Substitutions in a nanobody against Perkinsus BolA-like protein 1

The starting design is a nanobody (VHH) modelled against a helix and a neighbouring strand of BolA-like protein 1 from Perkinsus. Every structure and outcome here is computed, and none comes from a measurement.

Target sequence: MSRATYTAILRKVTDRLKPTLINIIDDSAKHASHAPMRGSDRLETHFRVEVVSDGFKGLNRVQRQKLMYSILSEEMDSNPGGTVHALSMSCKTPDEVNNSNH

Starting nanobody: QVQLVESGGGLVQAGGSLRLSCAASRRGVYINEMAWFRQAPGKEREFVAKIVIINDDTTYGDSVKGRFTISRDNAEYLVYLQMDSLKPEDTAVYYCAATSIVTTSVSESLYSYWGQGTQVTVSS

Numbering runs sequentially along each chain, with no antibody scheme. Target residues are always labelled as such, and all others belong to the nanobody.

Two binding loops, CDR1 and CDR2, meet the helix and the loop before it. Y30 rests against target R3 and Y6, and N32 hydrogen-bonds to target Y6. I54 lies on target L10 and R11, with a hydrogen bond from its backbone to that arginine.

CDR3 runs along the strand, where V102 and T104 pair backbone to backbone with target I22 and T20, as in a β-sheet. S100 hydrogen-bonds to target N23, and I101 covers target L21 and N23. T103 touches target L21 and hydrogen-bonds to the backbone of target T20.

Each step alters the parent, meaning the best design so far, and is judged against it.

1. With R27E and L110W, the modelled complex seems more tightly bound. In CDR3, L110 only grazes target L21, whereas the broad ring of W110 settles against it. Position 27 in CDR1 has no lasting target contact as either residue. Covering the hydrophobic leucine plausibly helps, although the two substitutions are not tested apart. The backbone hydrogen bond from I54 to target R11 is lost along the way. Both substitutions pass into the new parent.

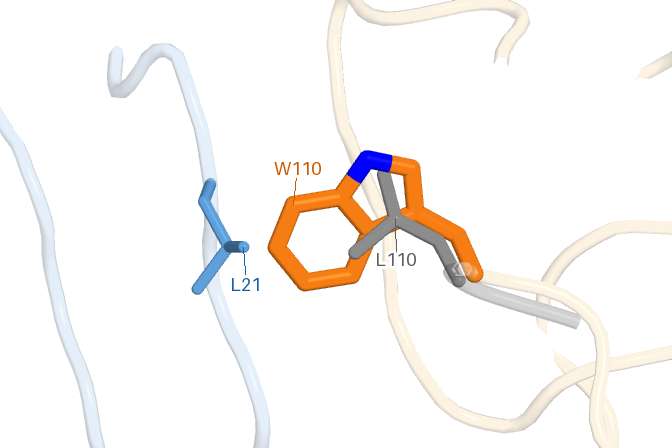
L110W beside target L21, with the old side chain in gray, the new one in orange and the target residue in blue. Dashes in these pictures mark polar contacts in a single prediction; the discussion ignores those that don't recur across predictions.

2. Here R26E, N32Y and T103L sharply lower predicted binding. In the parent, R26 sits near the similarly charged target R3, N32 bonds to target Y6, and T103 engages target T20 and L21. The variant cannot be placed reliably on the target, so its contacts are unknown. Tyrosine may be too bulky at 32, and leucine lacks threonine's hydroxyl, but no single substitution can be blamed. The parent stays.

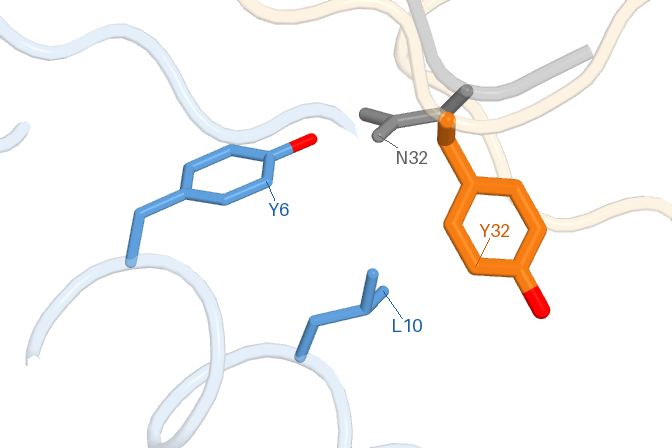
N32Y with target Y6 and L10.

3. Predicted engagement of the target by the N32D, I53L and T103V variant wanes greatly. D32 still hydrogen-bonds to target Y6, and position 53 makes no steady contact before or after. V103 keeps touching target L21 but loses the bond to the backbone of target T20, as expected when a methyl replaces a hydroxyl. Y30 also gives up the packing and hydrogen bond it has with target D26 in the parent. The lost bonds, or the cost of partly burying a charge at 32, could explain the drop. Nothing is carried forward.

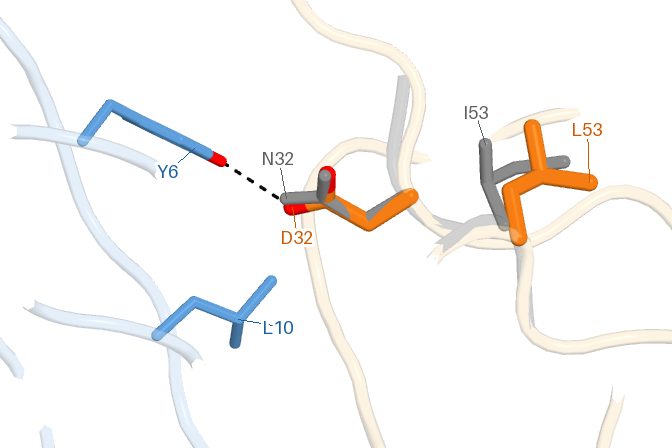
N32D and I53L with target Y6 and L10.

4. With E33M, the complex is predicted to be more tightly bound. Neither glutamate nor methionine at this CDR1 position makes steady contact with the target, so the contacts do not explain the gain. An indirect effect on the loop's shape or charge is possible. M33 joins the parent.

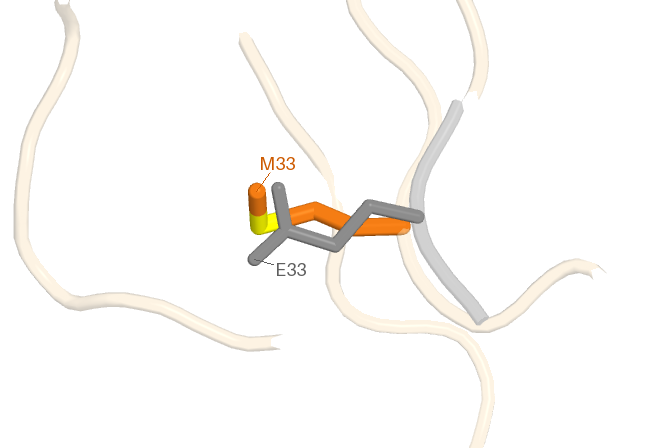
E33M, with no target residue near enough to be drawn.

5. Here Y30G lowers computed binding. The tyrosine lies against target R3, Y6 and D26 and hydrogen-bonds to the aspartate, while glycine only brushes target R3 and Y6. Removing the side chain takes away a broad surface and a polar group, and it may also make CDR1 more flexible. The parent keeps Y30.

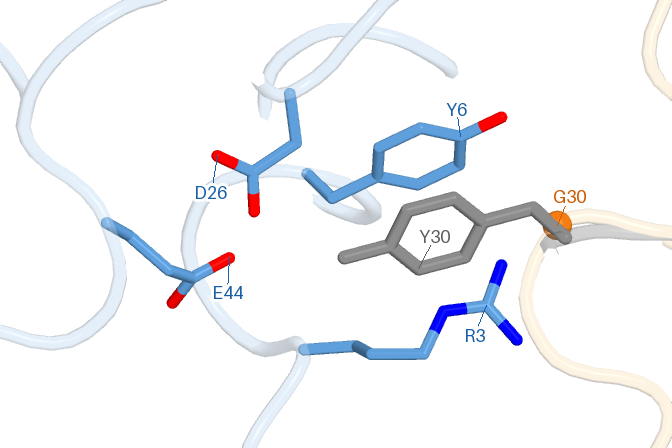
Y30G among target R3, Y6, D26 and E44.

6. Modelled engagement by the Y30F and N32L variant falls steeply. No dependable bound arrangement emerges, leaving only the old contacts to reason from. Both substitutions roughly preserve size while removing polar groups, at positions that hydrogen-bond to target D26 and Y6, respectively. This suggests that shape alone is not enough in CDR1, though the share of each substitution is unknown. Neither is kept.

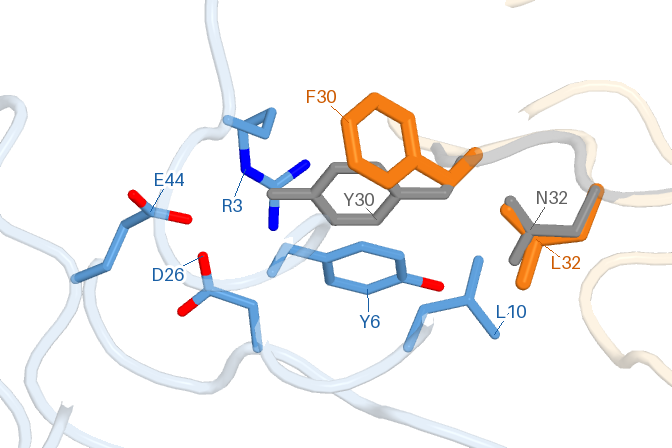
Y30F and N32L with target R3, Y6, L10, D26 and E44.

7. With I54F, S100A and P101 replacing isoleucine (I101P), the computed complex seems more tightly bound. F54 retains the contacts with target L10 and R11 and reaches target T14, a turn further along the helix. S100 by now only skims target Y6, I22 and N23, and A100 has no steady contact. P101 stays against target N23 but leaves target L21. The ring may cover the helix better, or proline may hold CDR3 in a suitable shape, but this step cannot apportion the credit. All three enter the parent.

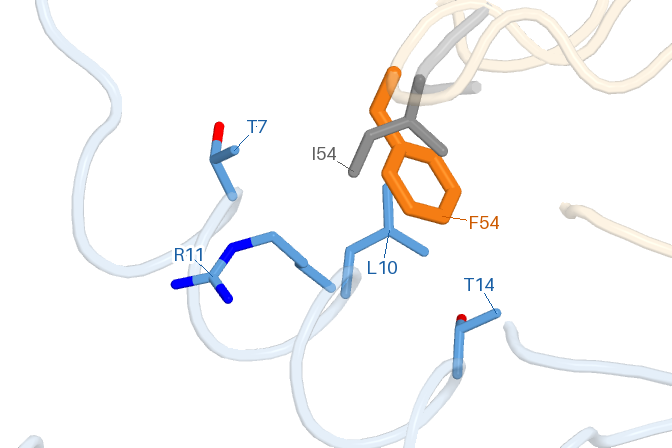
I54F against target T7, L10, R11 and T14.

8. Here T104A reduces expected binding. Alanine preserves both the backbone pairing and the packing with target T20. The differences appear elsewhere, as T103 comes away from target L21 and Y30 gains a hydrogen bond to target R3. Threonine branches at its β-carbon and favors extended backbones, so it may support this stretch of CDR3 better than alanine does. T104 stays.

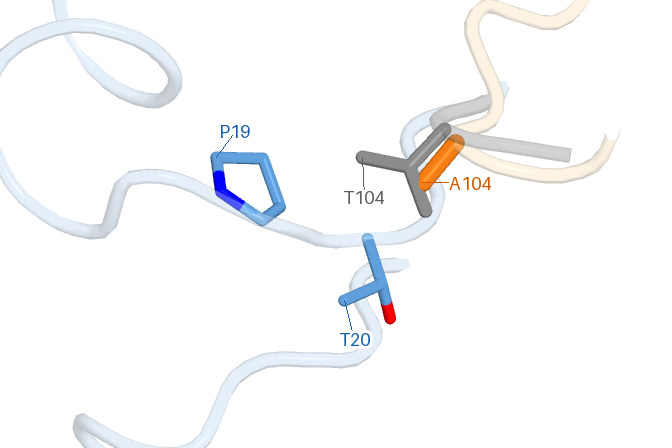
T104A next to target P19 and T20.

9. Engagement of the target by the N32M variant is predicted to weaken greatly. In the parent, N32 hydrogen-bonds to target Y6 and also touches target L10. Methionine lies against both but loses the bond. Nearby, V29 gains packing with target R3 and R26 is no longer close to that charge, yet neither change rescues the design. This single substitution suggests that position 32 needs a compact polar side chain more than extra hydrophobic surface. N32 is retained.

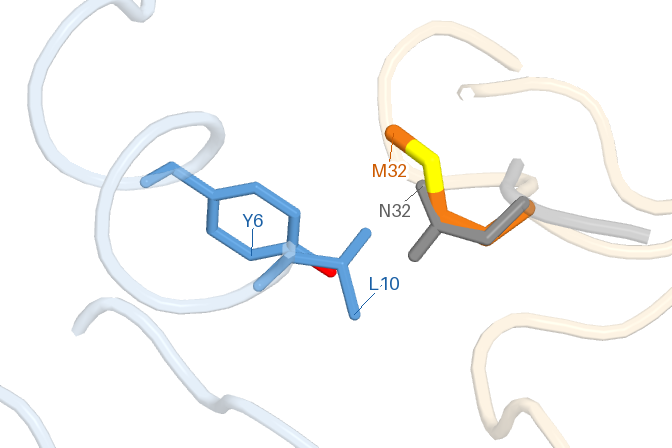
N32M beside target Y6 and L10.

10. With F54L and V102Y, the modelled complex seems far more loosely bound. L54 holds target L10 and R11 but no longer reaches target T14. Y102 keeps valine's backbone pairing and packing with target I22. In CDR1, Y30 loses its packing against target D26, and N32 against target L10. A large ring at 102 may nudge the nanobody out of position, although the leucine could also contribute. The parent is unchanged.

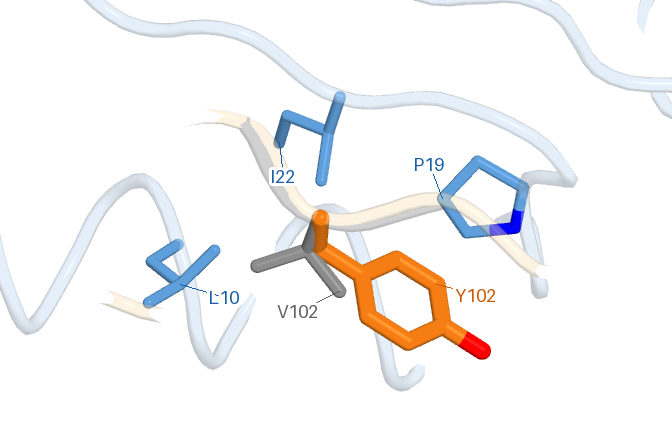
V102Y with target L10, P19 and I22.

11. Here F54I keeps predicted binding about steady. The restored isoleucine touches target L10 and T14, and its backbone hydrogen-bonds to target R11. Either hydrophobic side chain therefore seems to suit the helix. The reversal also suggests that the gain in step 7 owes more to S100A, I101P or both than to the ring. The parent keeps F54.

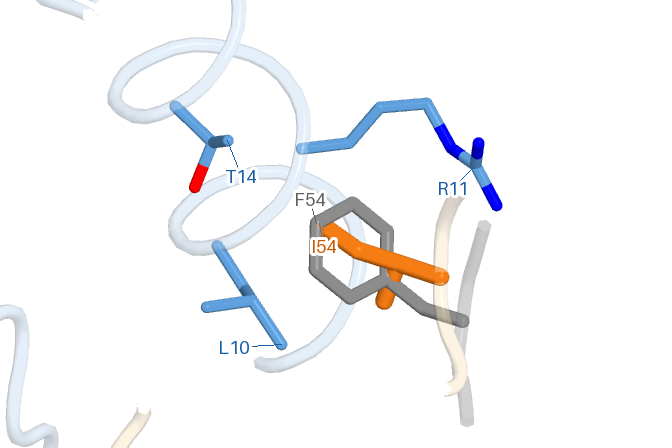
F54I against target L10, R11 and T14.

12. Computed engagement by the G28K, V29P and P101K variant wanes. Position 28 only grazes target R3 as either residue. P29 loses the backbone hydrogen bond that valine makes to that arginine, and R26 is no longer near it. K101 reaches target L21 as well as target N23. Proline restricts the backbone, so adding one to CDR1 and removing one from CDR3 could each disturb a useful loop shape. All three are set aside.

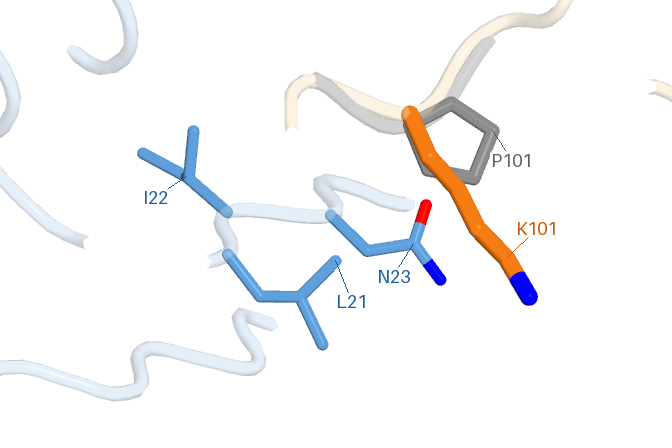
P101K along target L21, I22 and N23.

13. With V29D and P101Y, the complex is predicted to be much more loosely bound. D29 keeps the backbone hydrogen bond to target R3 but forms no salt bridge with it. Y101 spans target L21 and N23, where proline touches only the latter, and N32 loses contact with target L10. These modest shifts do not readily explain so large a drop, nor show which substitution causes it. The parent stands.

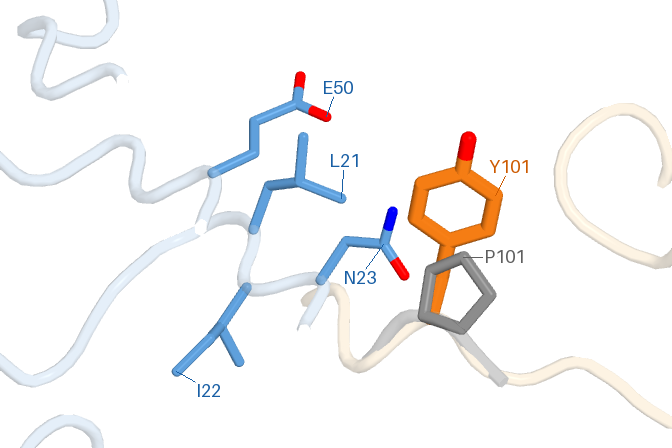
P101Y with target L21, I22, N23 and E50.

14. Here Y30D and V102L greatly lower modelled binding. D30 forms a salt bridge with target R3 and still touches target Y6, but tyrosine's contacts with target D26 are gone. L102 keeps its hold on target I22 and extends to target L10, while N32 loses that leucine and T103 loses target L21. The larger side chain at 102 may crowd its neighbours, and an exposed salt bridge may be poor compensation for a well-seated ring. Neither substitution is adopted.

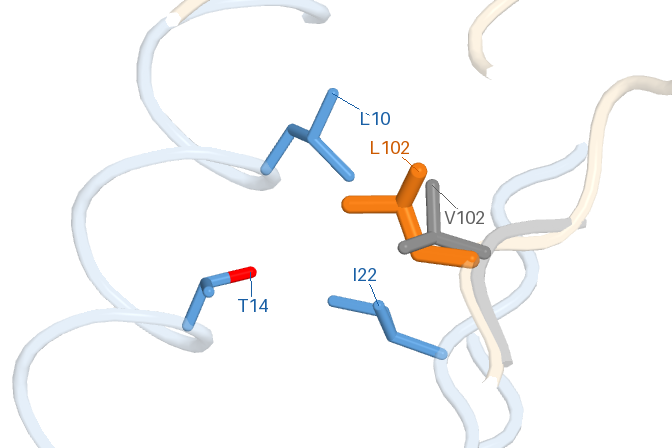
V102L among target L10, T14 and I22.

15. Predicted engagement by the V29Y variant persists essentially unchanged. Both residues hydrogen-bond to target R3 through the backbone, which probably explains why a much larger side chain is tolerated. R26 is no longer close to target R3, with no evident net benefit. The parent keeps V29.

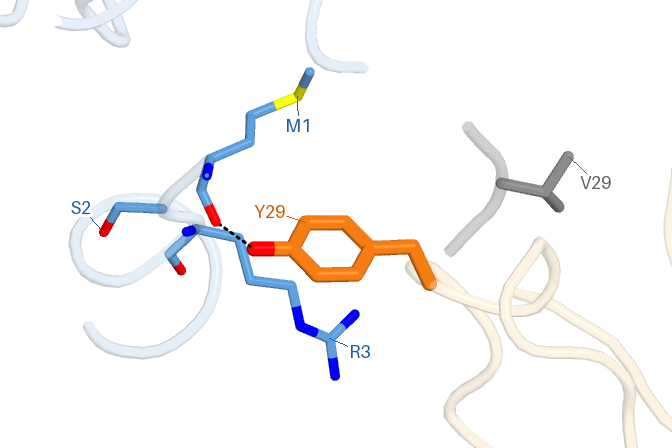
V29Y near target M1, S2 and R3, with the old nanobody laid onto the new pose.

16. With R26Q, the computed complex seems about as tightly bound. Glutamine removes a positive charge near target R3 and makes only a glancing contact with it. Like charges repel, but flexible surface side chains are screened by water, so this pair may cost little to begin with. R26 remains.

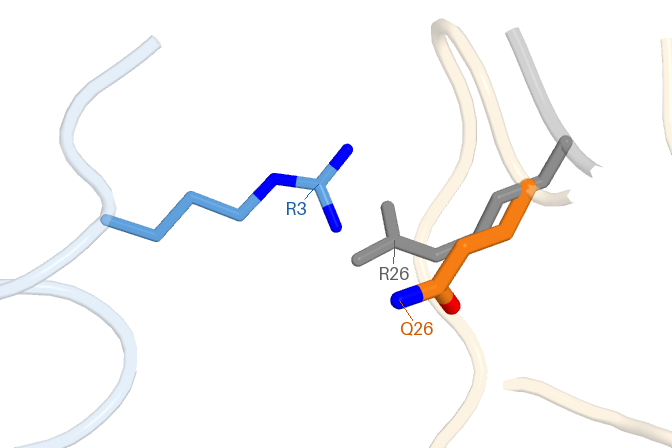
R26Q beside target R3.

17. Here P101Y alone sharply lowers predicted binding. As in step 13, tyrosine adds contact with target L21 while keeping target N23, and it now proves enough for a large loss without V29D. The contacts themselves do not explain this. Since the lysine variant also fares worse, a reasonable inference is that a compact, constrained residue suits this position better than one with a longer reach. P101 stays.

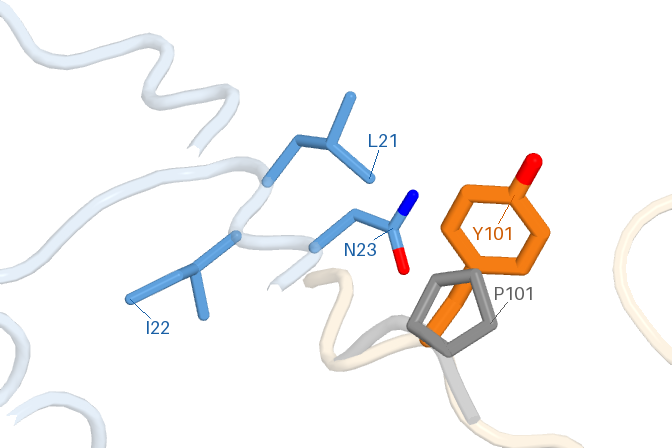
P101Y along target L21, I22 and N23.

The best design overall is the parent formed in step 7, carrying R27E, E33M, I54F, S100A, I101P and L110W. It is predicted to bind far better than the starting design, and its interface is modelled with confidence.

Final nanobody: QVQLVESGGGLVQAGGSLRLSCAASREGVYINMMAWFRQAPGKEREFVAKIVIFNDDTTYGDSVKGRFTISRDNAEYLVYLQMDSLKPEDTAVYYCAATAPVTTSVSESWYSYWGQGTQVTVSS

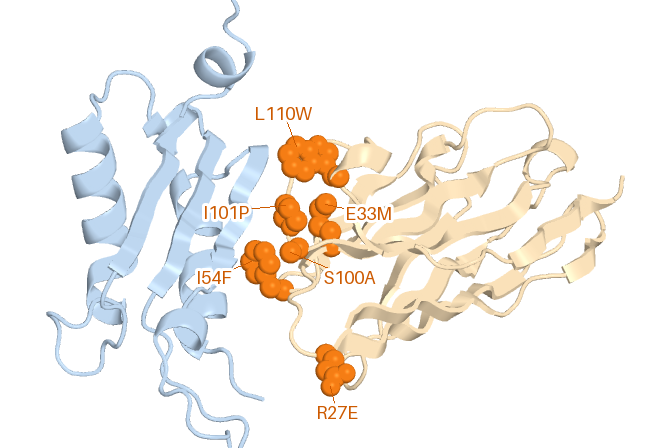
The whole final complex, with the target in pale blue, the nanobody in pale orange and the side chains that differ from the start as orange spheres.

The predictions favor a binder that holds the target's strand and helix together. Along the strand, they favor backbone pairing from V102 and T104 to target I22 and T20, with T103 adding a hydrogen bond. Small β-branched side chains seem to suit this run, though only position 104 is tested alone. Proline at 101 against target N23 and tryptophan at 110 over target L21 each arrive as part of an improvement.

On the helix side, the predictions favor tyrosine at 30 to span target R3, Y6 and D26, a small neutral amide at 32 to bond with target Y6, and phenylalanine or isoleucine at 54 over target L10 and T14. Methionine is preferred to glutamate at 33 despite making no steady contact, while 26 tolerates glutamine and 29 tolerates tyrosine.

They disfavor stripping the ring from 30, making 32 hydrophobic, placing tyrosine at 101 and trimming 104 to alanine. Enlarging 102 also looks risky, although it is only tried alongside other substitutions. Extra contact tends not to pay in these models when it comes at the expense of an existing hydrogen bond or a neighbour's packing.